# Designing an antibody Fv against a Bacillota response regulator

The target is a response regulator transcription factor from Bacillota, possibly a single domain of it. The site consists of helical surfaces and nearby loops, mixing hydrophobic and charged side chains.

Target sequence: MGARHMHESKTRKNVRGRGGKECLTPREREIAMLMATGLTNKEIGAKLFVSEHTVKNHVSNIYRKLGIDDRTQLALWAVRSGLIELD

Starting design: VH: EVQLVQSGAEVKKPGSSVKVSCKASGGSFRDSVISWVRQAPGQGLEWMGVIRPDLGRKNYAQKFQGRVTITADESTSTAYMELSSLRSEDTAVYYCARRDESSISMPLEYWGQGTLVTVSS VL: NFMLTQPHSVSESPGKTVTISCTRSSGSSRVLYVQWYQQRPGSAPTTVIYENDQRPSGVPDRFSGSIDSSSNSASLTISGLKTEDEADYYCQSFDVSAAAVVFGGGTKLTVL

Co-folded model of the target and the binder:
Amino acid sequence: MGARHMHESKTRKNVRGRGGKECLTPREREIAMLMATGLTNKEIGAKLFVSEHTVKNHVSNIYRKLGIDDRTQLALWAVRSGLIELD
Amino acid sequence: EVQLVQSGAEVKKPGSSVKVSCKASGGSFRDSVISWVRQAPGQGLEWMGVIRPDLGRKNYAQKFQGRVTITADESTSTAYMELSSLRSEDTAVYYCARRDESSISMPLEYWGQGTLVTVSS
Amino acid sequence: NFMLTQPHSVSESPGKTVTISCTRSSGSSRVLYVQWYQQRPGSAPTTVIYENDQRPSGVPDRFSGSIDSSSNSASLTISGLKTEDEADYYCQSFDVSAAAVVFGGGTKLTVL
């Protein structure tokens, strides 16, 4: 019973009540960090070996999950969330 | 349904080169991200490099830079890894492994059966 | 370029629980993103955990993964150990700055 498993209760099926950083997947958090540091979608695609189209899809999901629509708000979110430092 | 079939085992002399093939079937070769990973006897997994056949984009681990060449042929759905200036320390099983480009959250999803390369004098 | 450090070996009795650690060297990205592979002798590796804590279809639910960002580490936990779990286990991450895959050194699990 107790040793049966965390993953059934904590699966990546994105069980979310509301938007926020808890809803981003680890890869989405990484892409958000790269966006916040100034990389273009093309540059992100080159680093992750994915198409620019695939990056754009993830960017759209990130914006939707966070409830934002521009990179300035994303950068502020990333600092607030501890993904990047501003000093 | 994706399968990766590698070329057969090879015995090589020090100073020579080896070229291992990895033929993909099932799925789209253009959408593949193919890594090469080796494992010396009794040792861990060691990443050598990666290629995205669609655009020919590639990167090599620093340790192998200058000795490894990874290529792909879309017409035969085959990736290749060539390692030059072989030494006895290069004796290992060489694996190819595939991820779909659109599944960047997925692990190295499909693995070839491995190719034993033995370097002996 | 960061490194991933794993214990060289762990052992435990059938039915018990084992945890295998994977610690990323300092100076790395603030995002920790880890996969775990199982490798039985003579076979290619297979995925048991991806994206820190996700289990592929067909992997028993006694396998679980977690991360601890404050210690820059990941853990693979196997409960209800079975003799069939005896294998080598590797953690893996991706170094974005180098555009490179990084493997841990591997952990040999012995079930006694």

Every verdict on binding comes from a prediction of the interface, so structures and outcomes alike are computed rather than measured. Antibody residues carry VH or VL, and all others belong to the target. Numbering is sequential along each chain.

## 1. VH Val50Leu/Ile104Gln

What happens when one aliphatic side chain grows and another turns polar?

Prediction: The calculation strongly disfavors this variant and cannot place it reliably. Originally, VH Val50 rests on Phe49, while VH Ile104 in CDR-H3 meets Arg27, Leu48 and His58. Either crowding or added polarity could spoil this packing. The start remains the working design.

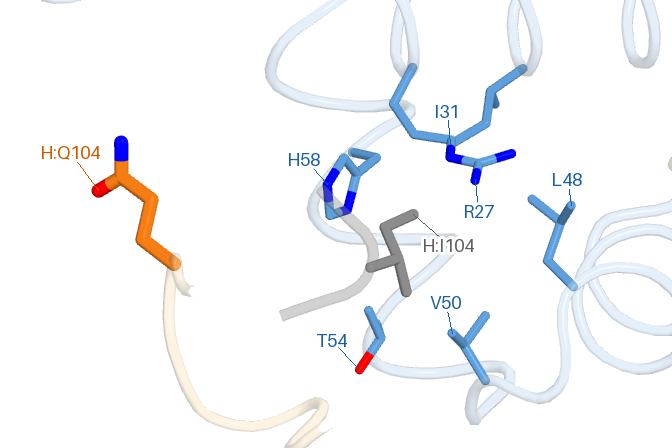
VH Ile104Gln, with the old side chain gray, the new one orange, and target residues including Arg27, Leu48 and His58 blue. The close-ups each come from a single predicted structure, whose polar contacts are dashed; the text goes by what most predictions agree on, which may be fewer bonds.

## 2. VH Ser105Arg/VL Ser29Gly

Can two loop serines become arginine and glycine?

Prediction: The pair is strongly disfavored, leaving no dependable complex. VH Ser105 has no lasting contact and VL Ser29 only grazes Met33, so lost contacts do not explain the result.

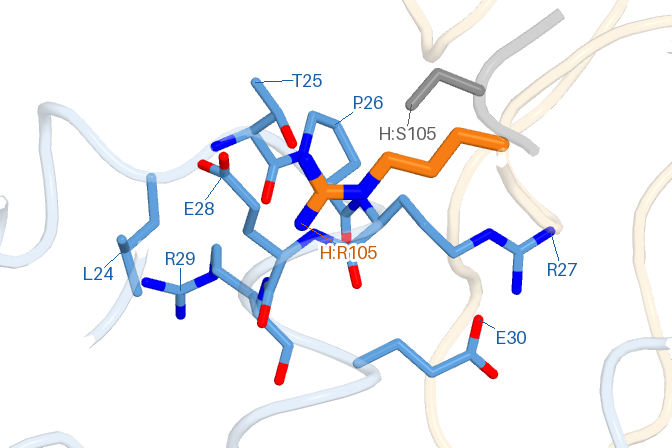
VH Ser105Arg with target Leu24 through Glu30.

## 3. VL Ser29Arg/Arg55His

What if CDR-L1 gains an arginine and CDR-L2 loses one?

Prediction: Little changes, and the working design stays. VL Arg29 replaces a faint touch on Met33 with a salt bridge to Glu85, while VL position 55 remains out of contact. An extra charge pair need not improve predicted binding.

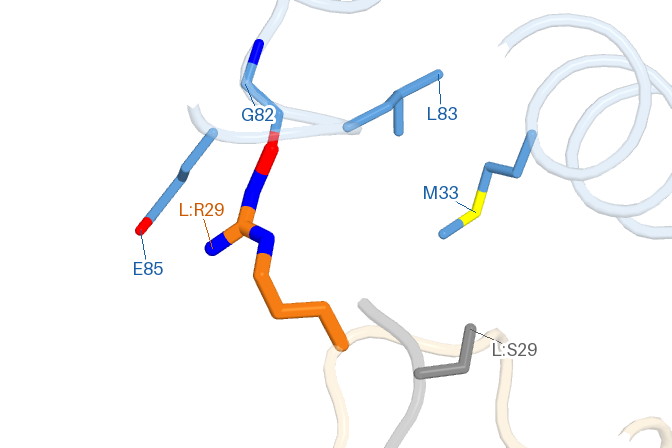
VL Ser29Arg with target Met33 and Glu85.

## 4. VH Leu55Ile/VL Phe94Trp

How does a larger CDR-L3 ring fare alongside a leucine isomer in CDR-H2?

Prediction: This variant is favored and becomes the working design. VL Trp94 keeps phenylalanine's contact with Leu48, reaches Phe49 and hydrogen-bonds to the Lys47 backbone. Nearby, VH Arg52 gains a bond to the Val50 backbone, and VH Asn59 meets Phe49. VH position 55 has no stable contact either way, so the ring's new donor is a plausible cause, though neither mutation is tested alone.

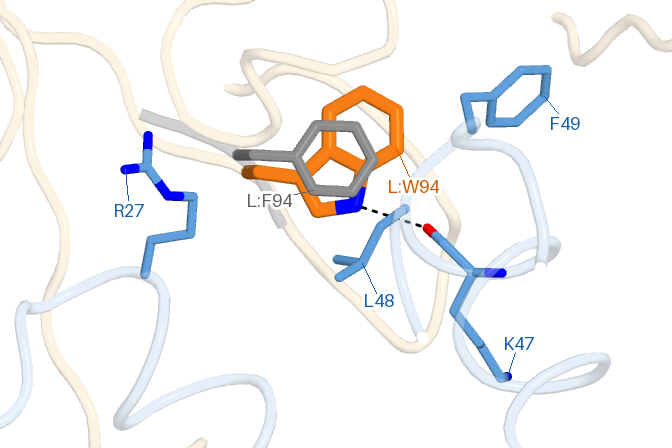
VL Phe94Trp with target Lys47, Leu48 and Phe49.

## 5. VL Tyr50Phe/Ser57Phe

Do phenylalanines suit the framework and CDR-L2?

Prediction: The calculation is indifferent, and neither is kept. VL position 50 loses its contact with His5, and VL position 57 finds no partner. VH Ile104 also leaves Ile31 and Leu48, and the salt bridge from VL Glu51 to Arg27 opens, without evident net cost.

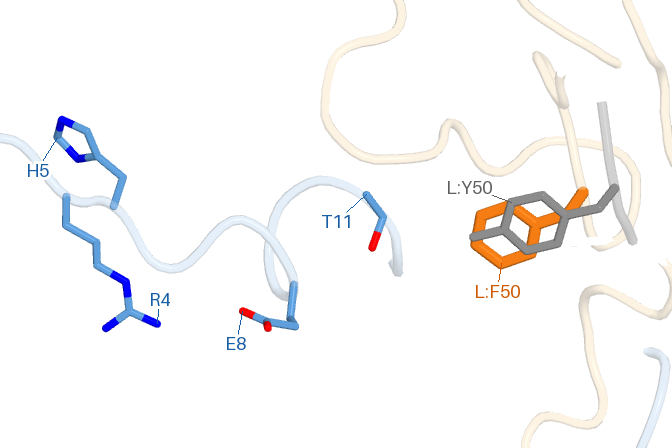
VL Tyr50Phe with target Arg4, His5 and Glu8.

## 6. VH Lys58Ile/Pro107Thr

What follows from replacing a CDR-H2 lysine and a CDR-H3 proline?

Prediction: The variant comes out about level and is set aside. The antibody shifts, but VH position 58 still only brushes Phe49, and VH position 107 stays unengaged.

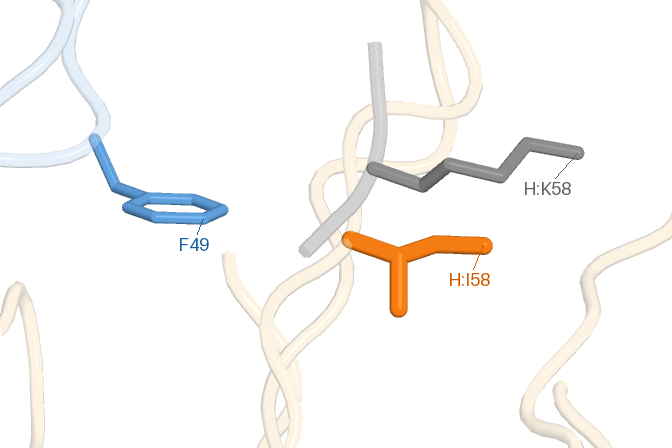
VH Lys58Ile with target Phe49.

## 7. VH Glu109Ser/VL Glu51His

Can serine and histidine stand in for two glutamates?

Prediction: Together they are heavily disfavored, with no trustworthy placement. In the working design, VL Glu51 pairs with Arg27, and VH Glu109 skims Met1 and Gly2. Losing negative charge may matter, although variant 5 tolerates opening that salt bridge.

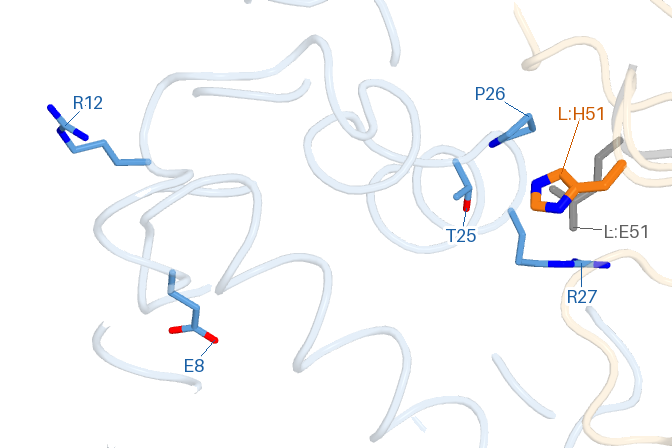
VL Glu51His with target Pro26 and Arg27.

## 8. VH Glu101Trp/VL Gln54Trp

What do tryptophans bring to CDR-H3 and CDR-L2?

Prediction: The calculation sharply disfavors them and finds no convincing complex. VH Glu101 hydrogen-bonds to Ser51, including its backbone, and to Thr54, whereas VL Gln54 has no regular partner. Tryptophan cannot accept those bonds as a carboxylate does, which may explain the loss.

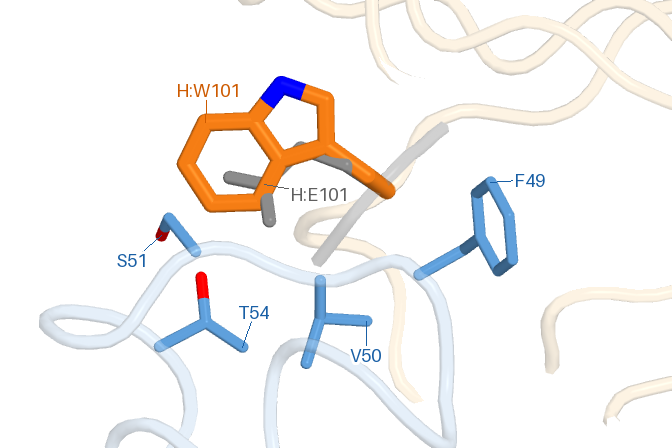
VH Glu101Trp with target Ser51 and Thr54.

## 9. VH Arg52Leu/Glu101Tyr

How do uncharged replacements fare beside target Ser51?

Prediction: They are disfavored by a wide margin, and the binding position becomes uncertain. Leucine cannot reproduce the bond from VH Arg52 to the Val50 backbone, and tyrosine probably fits the polar network of VH Glu101 poorly. Either could contribute.

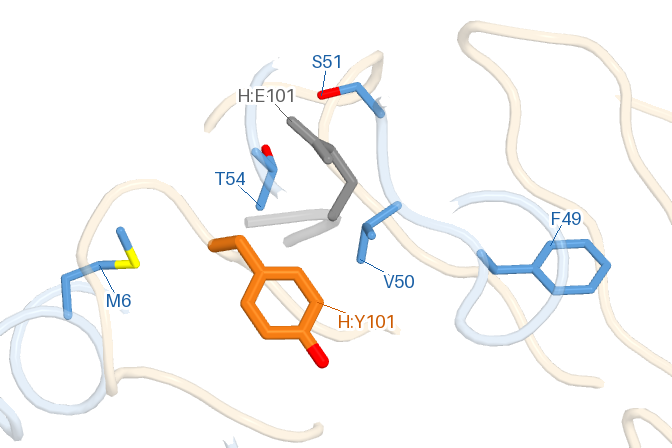
VH Glu101Tyr with target Val50, Ser51 and Thr54.

## 10. VH Arg52Gly/VL Trp94Tyr

What if that arginine becomes glycine while the CDR-L3 ring becomes tyrosine?

Prediction: The calculation favors the pair, making this the working design. VL Tyr94 leaves Phe49 but retains the Leu48 contact and the Lys47 backbone bond, since its hydroxyl can also donate. VH Gly52 gives up arginine's contacts, apart from a trace with Phe49. The antibody resettles, bringing VH Pro53 against Phe49, and VH Glu109 and VL Thr47 against Met6. That new fit may outweigh the losses.

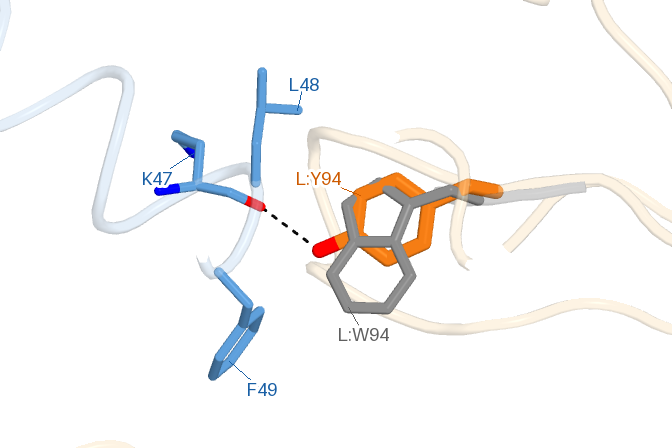
VL Trp94Tyr with target Lys47, Leu48 and Phe49.

## 11. VH Met106Trp/VL Arg30Asn

What comes of a bulkier CDR-H3 residue and a shorter CDR-L1 residue?

Prediction: The result is roughly a tie, so neither carries forward. VH Trp106 keeps Phe49 and adds packing and a backbone hydrogen bond at Leu48. VL Asn30 abandons Gly82, Leu83 and Glu85, scarcely reaching Met33. As the antibody moves, VL Tyr33 bonds to the Pro26 and Arg27 backbones, while Met6 contacts disappear. Gains and losses may cancel.

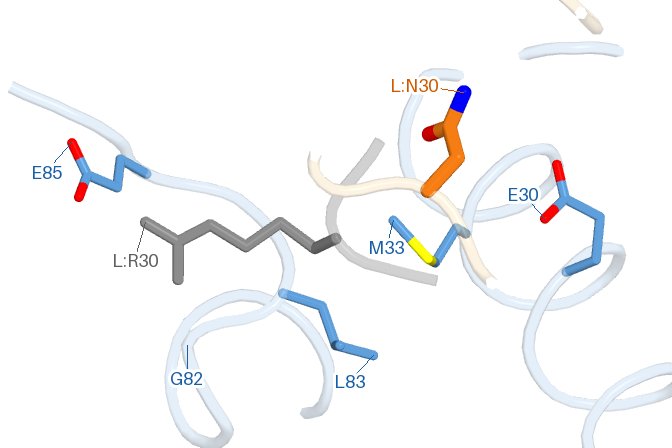
VL Arg30Asn with target Met33, Gly82, Leu83 and Glu85.

## 12. VL Arg30Tyr/Glu51Gln

Can neutral residues replace two salt-bridge partners?

Prediction: This variant is strongly disfavored. VL Tyr30 lies against Met33 and Leu34 instead of the Glu85 region, and VL Gln51 only grazes Pro26 and Arg27. VL Val96 also loses Glu30. New hydrogen bonds elsewhere, to Arg27 and Lys47, apparently cannot compensate.

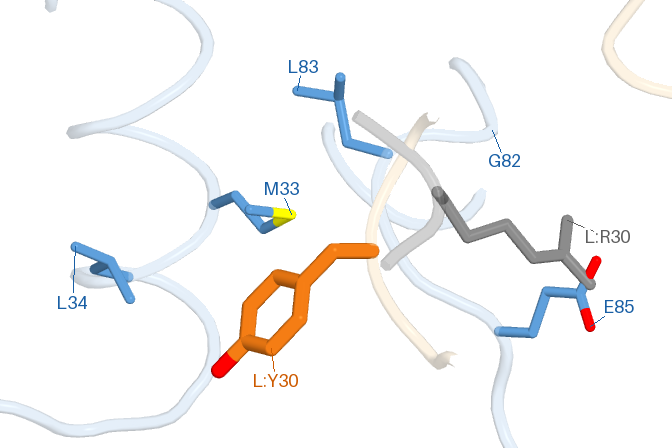
VL Arg30Tyr with target Met33, Leu34 and Glu85.

## 13. VH Arg99Leu/VL Ser57Met

Does the site suit hydrophobic residues at these CDR-H3 and CDR-L2 positions?

Prediction: The calculation disfavors them heavily. VH Leu99 loses arginine's hydrogen bonds to the Leu48 and Phe49 backbones, and VL Met57 loses serine's contact with His5. In the shifted complex, VH Glu101 leaves Ser51 for Arg27. Even hydrophobic target residues have polar backbones, which here seem to want a donor.

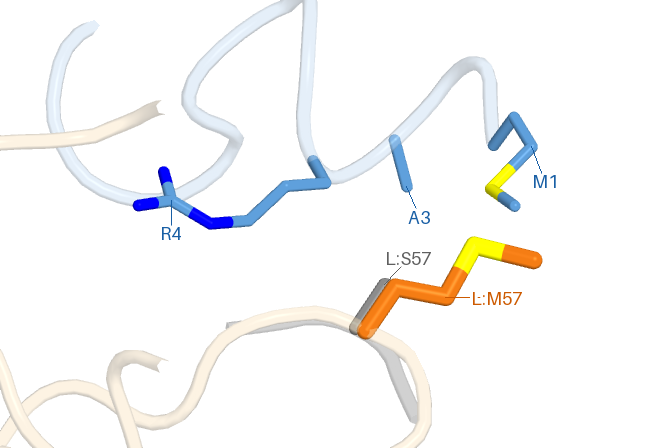
VL Ser57Met with target Met1, Ala3 and Arg4.

## 14. VH Ser102Leu

What does leucine do in place of this CDR-H3 serine?

Prediction: This single mutation is strongly disfavored. Serine lightly touches Glu8, Arg27, Thr54 and His58, and leucine brushes only the last two. The antibody moves, gaining contacts with Phe49 and His58, but VH Ile104 loses packing with Leu48, VH Glu109 with Met6 and VL Arg30 with Glu85. The added bulk probably displaces the interface.

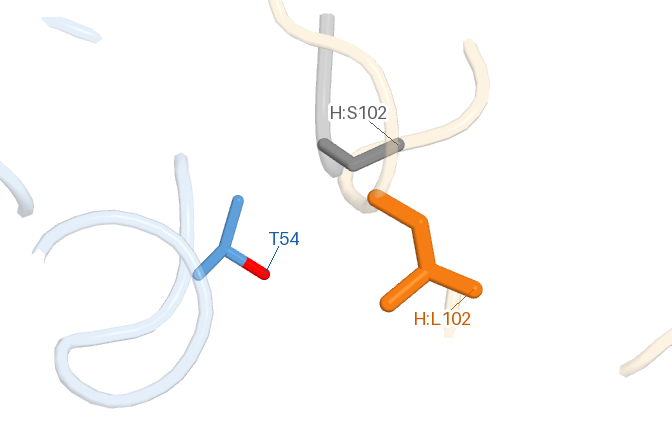
VH Ser102Leu with target Thr54.

## 15. VH Gly52Leu/VL Arg30Gly

What if CDR-H2 gains a side chain and CDR-L1 loses one?

Prediction: The exchange is greatly disfavored, and no reliable arrangement emerges. VH Leu52 may crowd the Phe49 region, while VL Gly30 removes the reach toward Glu85 and may loosen its loop. Their effects cannot be separated.

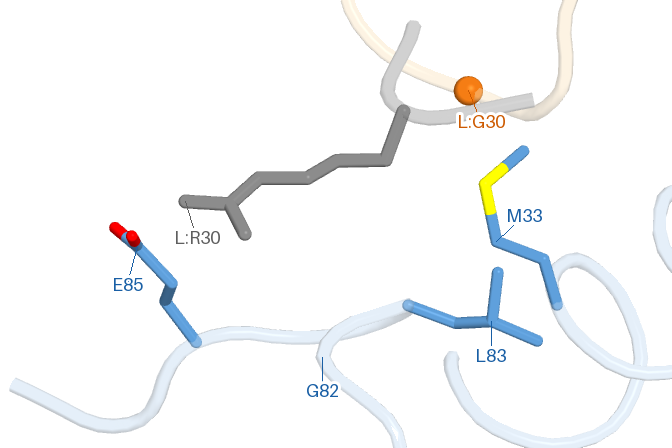
VL Arg30Gly with target Gly82, Leu83 and Glu85.

## 16. VL Tyr33Ile

How does a branched side chain compare with a ring in CDR-L1?

Prediction: Isoleucine is favored and enters the working design. Both residues sit against Pro26 and Glu30, but VL Glu51 now gains packing with Arg27, while VL Ser57 leaves His5. The smaller side chain may let its neighbors settle closer.

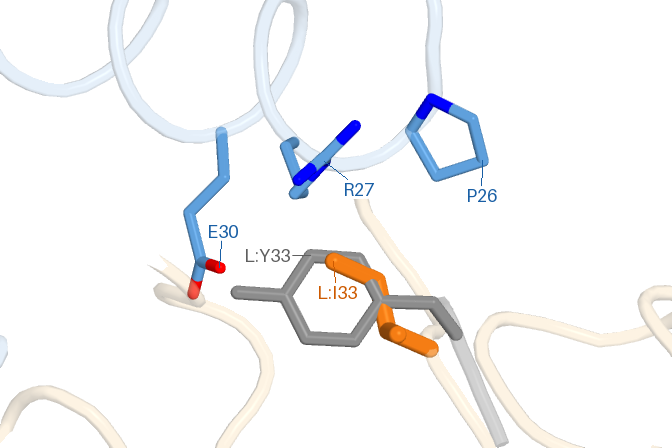
VL Tyr33Ile with target Pro26, Arg27 and Glu30.

## 17. VL Arg30His

Can histidine take over from this CDR-L1 arginine?

Prediction: The calculation has no clear preference, so arginine stays. VL His30 trades Gly82, Leu83 and Glu85 for packing and a hydrogen bond with target Glu30, which also gains a bond from the VL Val31 backbone but loses VL Ile33. The Glu85 salt bridge thus appears replaceable.

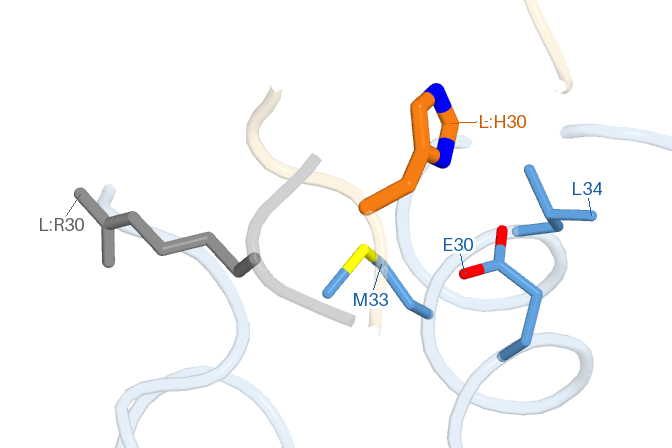
VL Arg30His with target Glu30, Met33 and Leu34.

## What the target wants

The best design is variant 16, carrying VH Arg52Gly/Leu55Ile and VL Tyr33Ile/Phe94Tyr. It is strongly favored over the start, with moderate confidence in its predicted interface.

Final design: VH: EVQLVQSGAEVKKPGSSVKVSCKASGGSFRDSVISWVRQAPGQGLEWMGVIGPDIGRKNYAQKFQGRVTITADESTSTAYMELSSLRSEDTAVYYCARRDESSISMPLEYWGQGTLVTVSS VL: NFMLTQPHSVSESPGKTVTISCTRSSGSSRVLIVQWYQQRPGSAPTTVIYENDQRPSGVPDRFSGSIDSSSNSASLTISGLKTEDEADYYCQSYDVSAAAVVFGGGTKLTVL

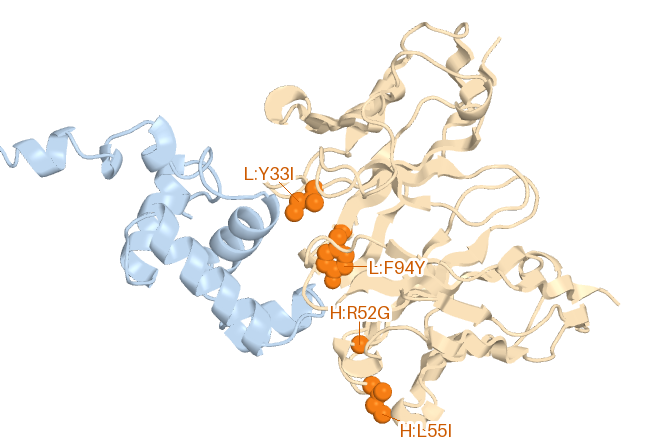
The final complex, with the target pale blue, the antibody pale orange and side chains that differ from the start as orange spheres.

The predictions favor a snug surround for target Leu48 and Phe49. VH Val50, VH Pro53 and VH Met106 help enclose Phe49, while aliphatic VH Ile104 and VL Val96 cover Leu48. Hydrogen bonds frame this patch: a ring with a donor at VL position 94 meets the Lys47 backbone, VH Arg57 and VH Arg99 engage neighboring backbone groups, and the VH Glu101 carboxylate holds Ser51 and Thr54.

Toward the edges, the calculation prefers isoleucine to tyrosine at VL position 33, and every favored variant keeps acidic VL Glu51 near Arg27. VL position 30 accepts arginine or histidine, and glycine works at VH position 52 alongside VL Tyr94.

The clearest thing to avoid is leucine's bulk at VH position 102. Leucine at VH position 52 or 99, aromatics at VH position 101, glutamine at VH position 104 and loss of the VL Glu51 charge also look unfavorable, though that evidence comes only from paired mutations.